Substitutions in a nanobody against a Variovorax YCII-related domain-containing protein

The target is a YCII-related domain-containing protein from Variovorax, or possibly one domain of it.

Target sequence: MPIALDCRYRPGGARDRLPIRAVHLDYMIANQARVLHGGPSLVDGELVGMYLLLATDDPAQADDFLAGEPYARAGLFAEVRRTLFTGYLPEPREGFLQELRREASRAVAAPD

Starting nanobody: ELQLVESGGGLVQAGGSLTVSCAASGFTSSIRVMGWSRQAPGKERELVAAIFRSGVIFYADTVKGRFTISRDNAKNTLYLQMNSLKPEDTAMYYCAAFRSPSDSDDEDDSYYWGQGTQVTVSG

All structures here are computed, and each effect on binding comes from a calculated interface score rather than an experiment.

1. What happens on changing the binder's Ser100 to Phe, where the CDR3 serine hydrogen-bonds to target Arg15? Prediction: The design scores below the starting nanobody, which remains the running best. It cannot be placed on the target with confidence, perhaps because a bulky ring without a hydroxyl fits poorly here.

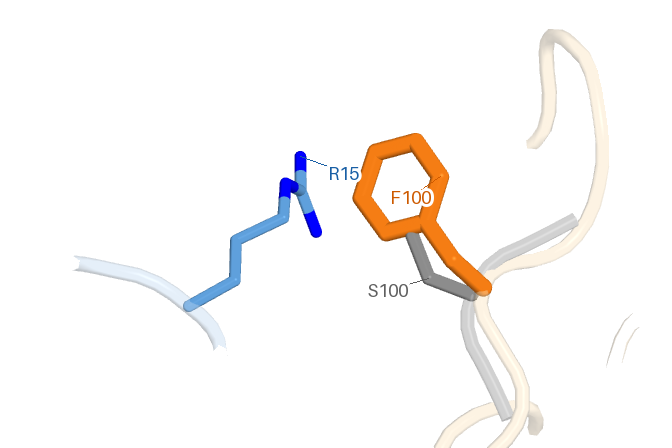
Ser100 to Phe, laid onto the earlier pose near target Arg15, with the old side chain gray, the new one orange and the target blue. In every panel, a dashed line is a polar contact in that particular model; the text counts only contacts that most of the models share.

2. How does Met34 to Thr fare, at a CDR1 position with no steady target contact? Prediction: The substitution is beneficial and gives the new running best. Threonine makes no lasting contact either, and binder Tyr111 loses its hydrogen bond to the backbone of target Leu18, so the contacts do not explain the gain.

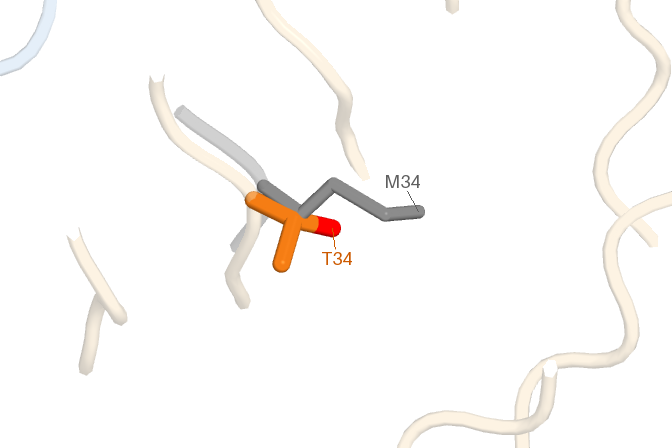
Met34 to Thr, with no target residue close enough to draw.

3. What comes of pairing Arg99 to Asp with Pro101 to Glu in CDR3, where neither old residue steadily touches the target? Prediction: The design is superior by the score and becomes the running best. Asp99 grazes target Arg15, while Glu101 finds no partner. Elsewhere, the backbone of binder Ile57 gains a hydrogen bond to target Arg73, and binder Leu47 leaves target Ile20 and Val23. A more negative loop may suit Arg15, but neither substitution can be credited alone.

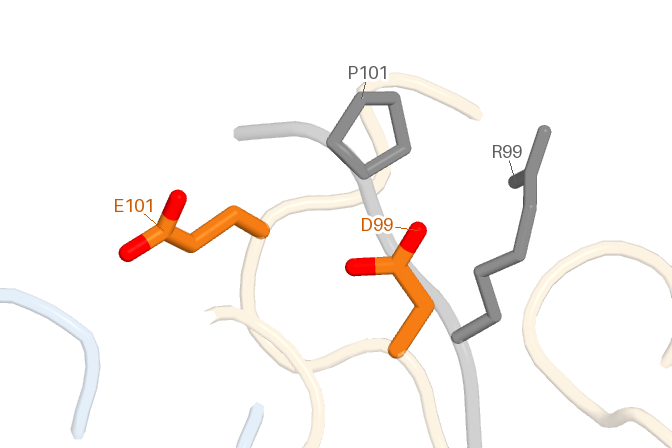
Arg99 to Asp and Pro101 to Glu, with no target residue close enough to draw.

4. Does Phe52 to Tyr matter, when this CDR2 ring rests against target Ile20, Ala74 and Leu76? Prediction: It is about neutral, and the running best keeps Phe52. Tyrosine still meets Ile20 and Ala74 and hydrogen-bonds to the backbone of target Asp16, while binder Arg32 loses its salt bridge to that aspartate. The gains and losses may cancel.

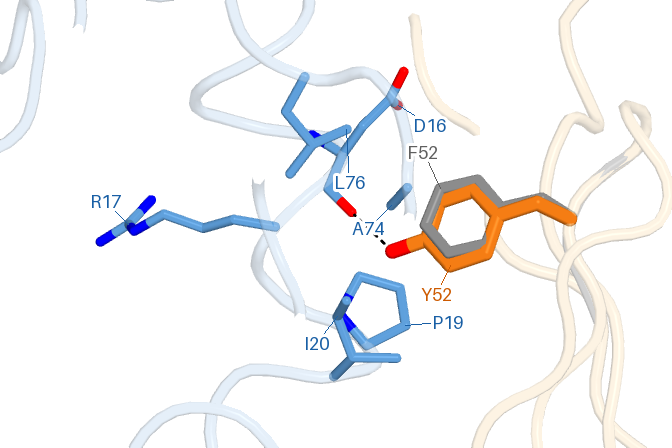
Phe52 to Tyr among target Asp16, Ile20, Ala74 and Leu76.

5. CDR2 Val56 brushes target Arg73 and Ala74, and the backbone of CDR3 Ser102 hydrogen-bonds to target Arg15. What do Val56 to Glu and Ser102 to Glu do together? Prediction: The design scores far below the running best. Glu56 lies against target Ala74 and Gly75, and Glu102 only skims Arg15. The backbones of binder Ile57 and Ser104 also lose their bonds to the two arginines. Lost hydrogen bonds or an unpaired charge could be responsible, and the two substitutions cannot be separated.

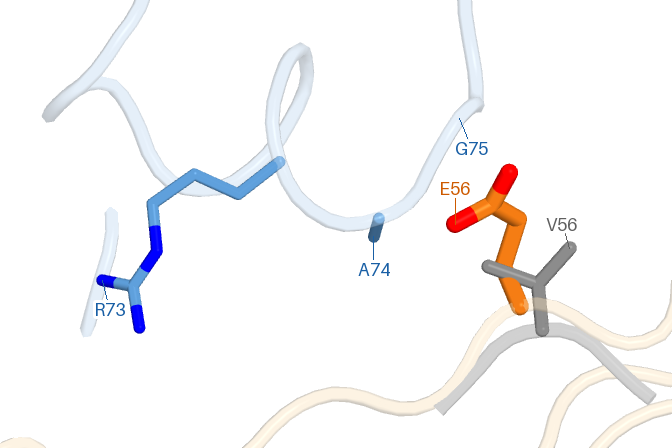
Val56 to Glu near target Arg73, Ala74 and Gly75, with the old binder laid onto the new pose.

6. What is the effect of Glu107 to Asp, which shortens a CDR3 side chain lying against target Leu18? Prediction: The substitution is deleterious, so Glu107 stays. Aspartate has no steady contact, and several CDR2 contacts shift. Since the charge is unchanged, the extra length of glutamate probably matters for reaching Leu18.

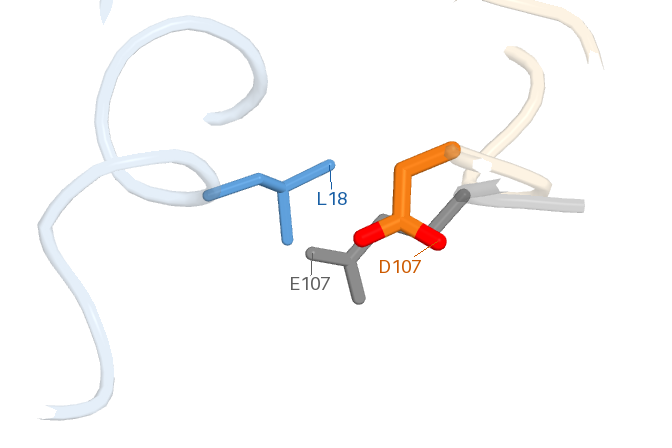
Glu107 to Asp beside target Leu18.

7. CDR3 Ser110 hydrogen-bonds to target Arg15. How does Ser110 to Lys compare? Prediction: By the score, it is far inferior to the running best. Lysine presses against Arg15, bringing two positive charges together, and binder Ser104 and Glu107 lose their respective contacts with target Arg15 and Leu18. Repulsion probably unsettles the loop.

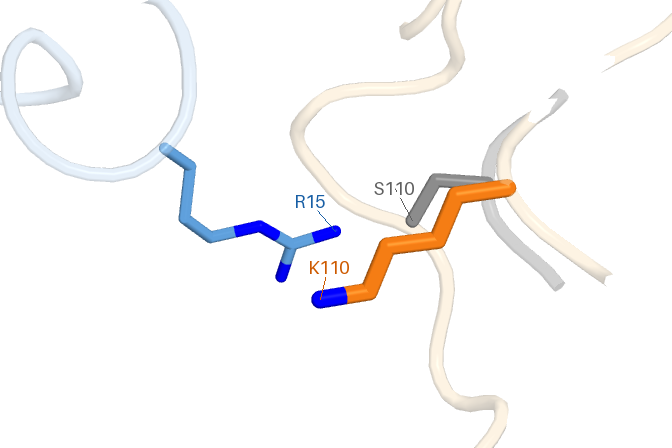
Ser110 to Lys beside target Arg15.

8. What follows from Val33 to Ile, where the CDR1 valine touches target Pro19? Prediction: The design scores above the running best and replaces it. Isoleucine keeps Pro19 and also reaches target Asp16. The extra carbon seems to improve the fit, even though binder Arg32 loses its salt bridge to Asp16 and binder Phe52 parts from target Leu76.

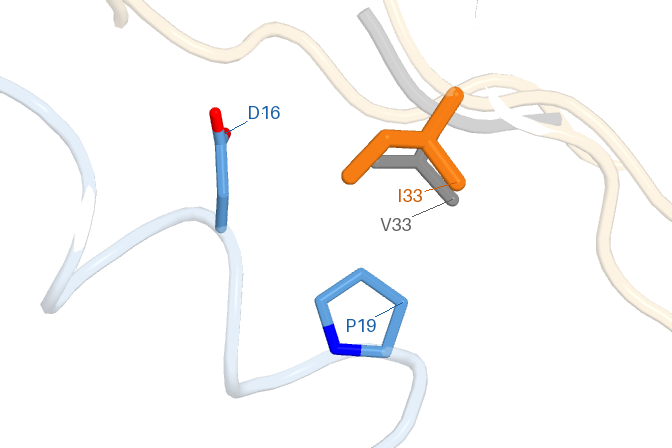
Val33 to Ile with target Asp16 and Pro19.

9. The ring of CDR3 Phe98 sits against target Arg15, Leu18 and Pro19. What does Phe98 to Val do? Prediction: It is strongly deleterious and is not kept. No reliable binding arrangement emerges. A short, branched side chain probably cannot span the surface that the ring covers.

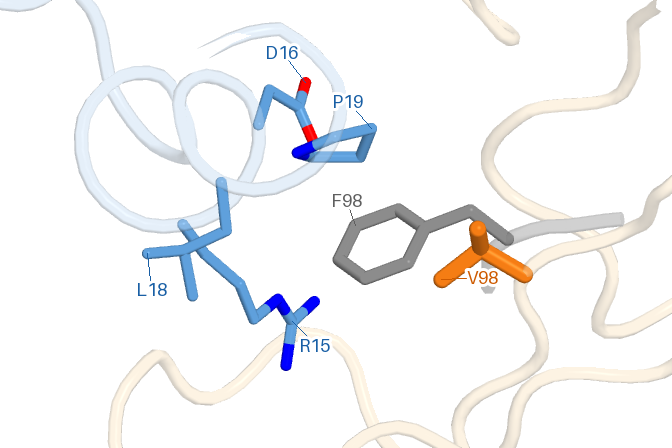
Phe98 to Val with target Arg15, Asp16, Leu18 and Pro19.

10. What about Ile57 to Lys, at a CDR2 position whose backbone hydrogen-bonds to target Arg73? Prediction: The design scores about level with the running best, which keeps Ile57. Lysine makes the same bond, and a main-chain contact plausibly depends little on the side chain.

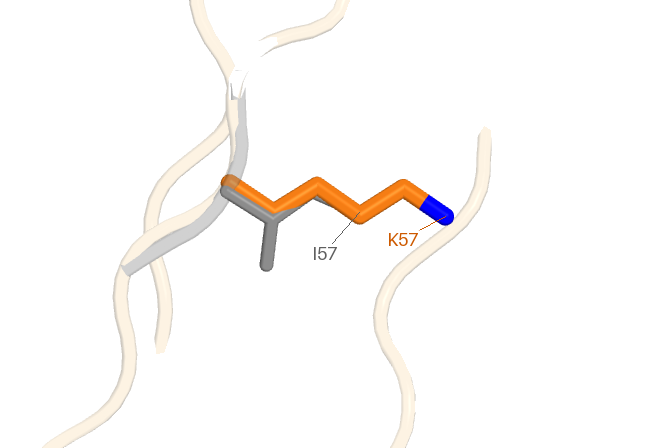
Ile57 to Lys, with no target residue close enough to draw.

11. CDR3 Tyr111 makes only glancing contact with target Leu18 and Pro19. How does Tyr111 to Leu turn out? Prediction: It falls far below the running best. Leucine has no steady contact, and the backbone of binder Ser100 loses its hydrogen bond to target Arg15. The tyrosine's light touch hardly explains so large a drop, so its ring may help shape the loop.

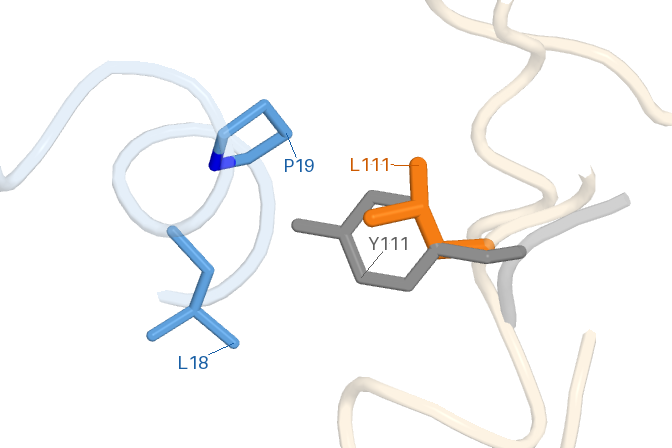
Tyr111 to Leu near target Leu18 and Pro19.

12. What happens with Phe52 to Val, given that the CDR2 ring now contacts target Ile20 and Ala74? Prediction: The design is far inferior by the score, and Phe52 stays. Valine touches the same residues, and new contacts form nearby, but binder Ile33 loses target Asp16 and Pro19, and binder Ile57 loses target Arg73. As tyrosine is tolerated here, aromatic bulk may keep these neighbors in position.

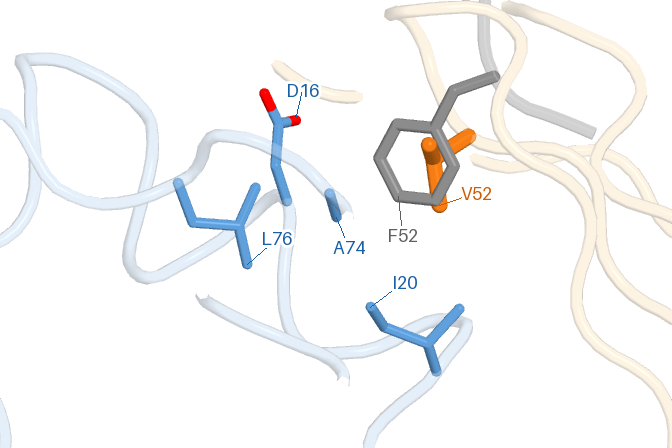
Phe52 to Val among target Asp16, Ile20, Ala74 and Leu76.

13. Binder Phe98 covers target Arg15, Leu18 and Pro19, while binder Ser100 now hydrogen-bonds to target Asp16 and, through its backbone, to Arg15. How do Phe98 to Tyr and Ser100 to Gly fare together? Prediction: The pair is strongly deleterious and is dropped. Tyrosine bonds to the backbone of Arg15 but loses Leu18, and glycine keeps the backbone bond but loses Asp16. Either loss, or a more flexible loop, could contribute.

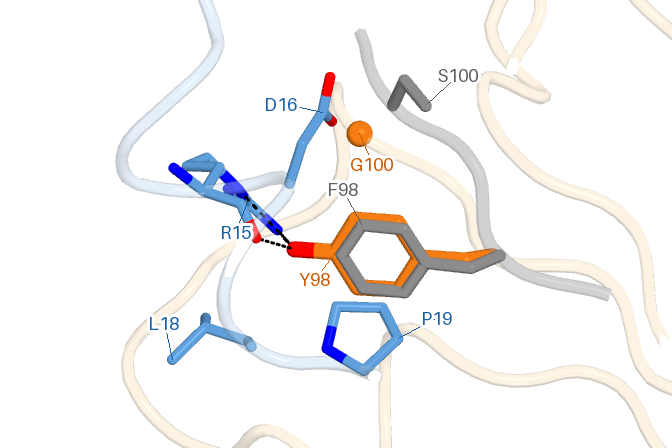
Phe98 to Tyr and Ser100 to Gly with target Arg15, Asp16, Leu18 and Pro19.

14. CDR2 Phe58 nestles among target Ile20, Val23, Pro70, Arg73 and Ala74. What does Phe58 to Trp bring? Prediction: The design scores far below the running best. Its placement on the target is uncertain, possibly because the larger ring overfills a site that phenylalanine already fits.

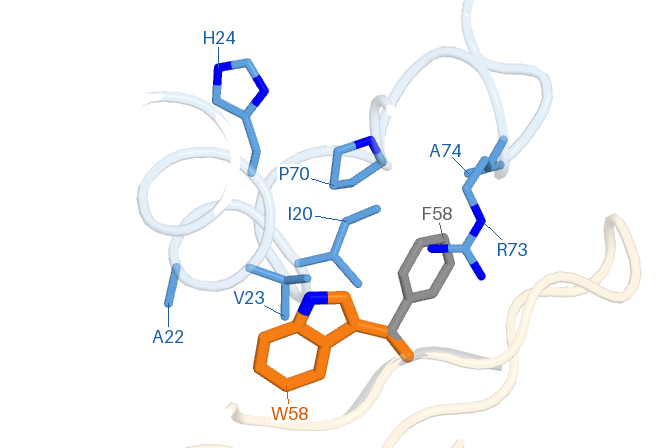
Phe58 to Trp, laid onto the earlier pose among target Ile20, Val23, Pro70, Arg73 and Ala74.

15. How does Phe98 to Ile compare, replacing the CDR3 ring on target Arg15, Leu18 and Pro19? Prediction: The score puts it far behind the running best. As with valine, no dependable complex is modelled, which suggests that hydrophobicity without a flat ring is not enough.

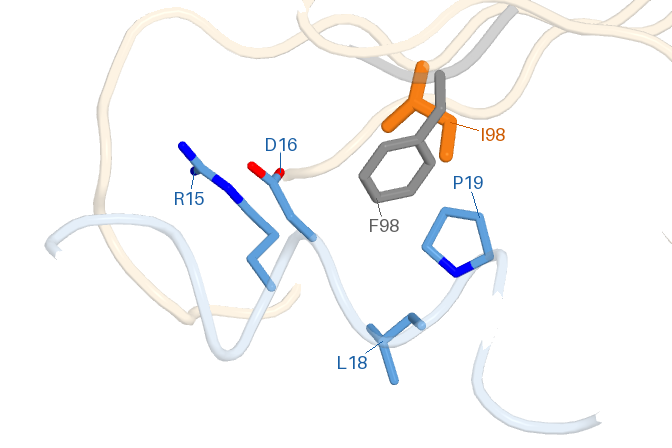
Phe98 to Ile with target Arg15, Asp16, Leu18 and Pro19.

16. What does Phe98 to Tyr do alone, at the same contact with target Arg15, Leu18 and Pro19? Prediction: It is strongly deleterious, so Phe98 remains. The binder's position is again uncertain. The added hydroxyl is costly even with Ser100 intact, perhaps for lack of room or because it is hard to bury.

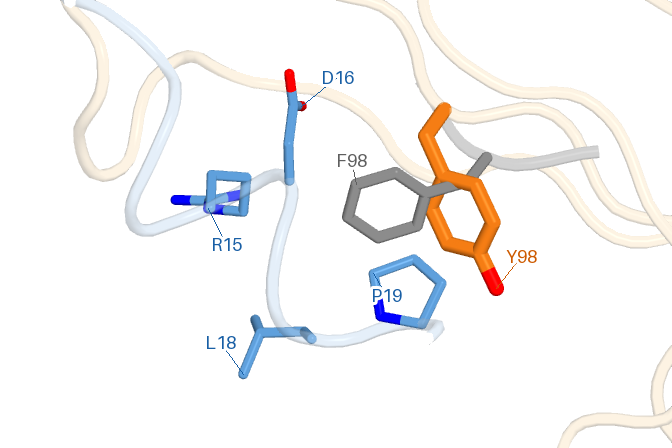
Phe98 to Tyr with target Arg15, Asp16, Leu18 and Pro19.

17. What results from Ser110 to Asp, where the CDR3 serine hydrogen-bonds to target Arg15? Prediction: The design scores below the running best. Aspartate forms a salt bridge with Arg15, and binder Arg32 regains one with target Asp16, so the contacts do not explain the drop. With lysine also disfavored, a small neutral side chain may suit this position.

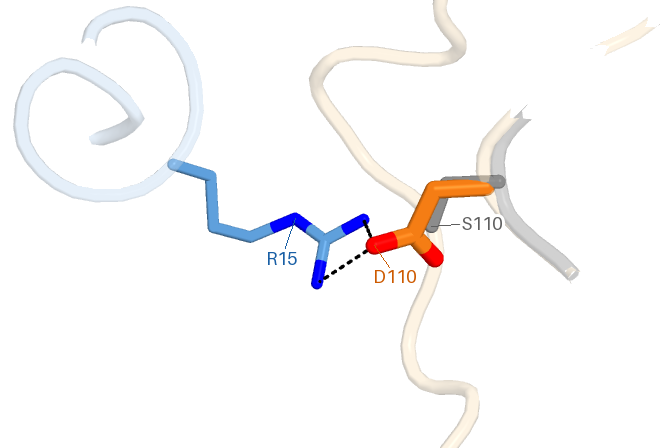
Ser110 to Asp beside target Arg15.

18. CDR3 Ser104 now only grazes target Arg15. What is the effect of Ser104 to Thr? Prediction: The substitution is about neutral and is not carried forward. Threonine hydrogen-bonds to Arg15 through its backbone, so its extra methyl group probably adds little.

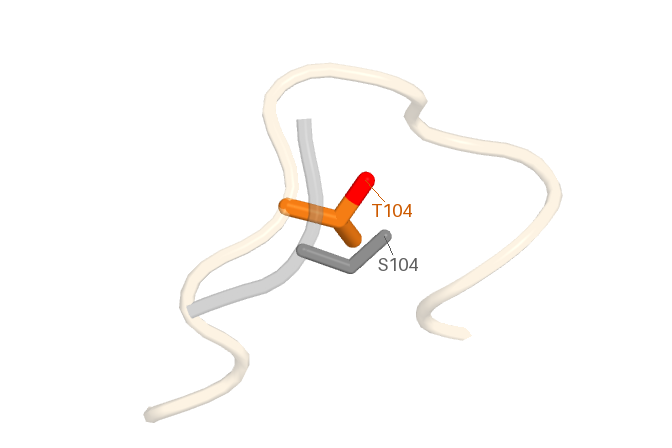
Ser104 to Thr, with no target residue close enough to draw.

The best overall is design 8, which carries Val33 to Ile, Met34 to Thr, Arg99 to Asp and Pro101 to Glu. It scores far above the starting nanobody, and its interface is predicted with confidence.

Final sequence: ELQLVESGGGLVQAGGSLTVSCAASGFTSSIRITGWSRQAPGKERELVAAIFRSGVIFYADTVKGRFTISRDNAKNTLYLQMNSLKPEDTAMYYCAAFDSESDSDDEDDSYYWGQGTQVTVSG

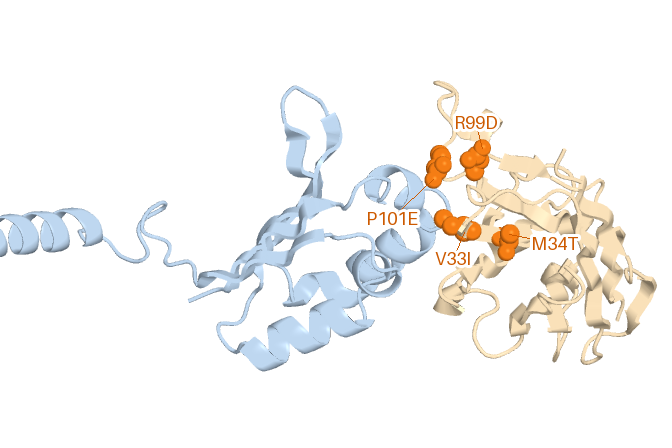
The final complex, with the target pale blue, the binder pale orange and the side chains that differ from the start as orange spheres.

The predictions favor a binder that lays aromatic rings on the target's largely helical, nonpolar surface. Binder Phe98 covers target Arg15, Leu18 and Pro19, while binder Phe52 and Phe58 cover the patch around target Ile20 and Ala74. Position 98 favors phenylalanine over valine, isoleucine and even tyrosine, and position 58 favors it over tryptophan. Position 52 accepts tyrosine but not valine. Reach also seems to count, with isoleucine preferred to valine at binder position 33 and glutamate to aspartate at 107.

Around target Arg15 and Asp16, the predictions favor hydrogen bonds from small, neutral Ser100 and Ser110 in CDR3 and from the loop's backbone. Binder position 57 meets target Arg73 through its backbone and tolerates lysine. Binder Thr34, Tyr111 and the Asp99 and Glu101 pair are favored despite little side-chain contact. The changes to avoid are resizing the aromatic rings, adding bulk at position 100, placing either charge at 110, and adding glutamates at 56 and 102 together, even though target arginines lie nearby.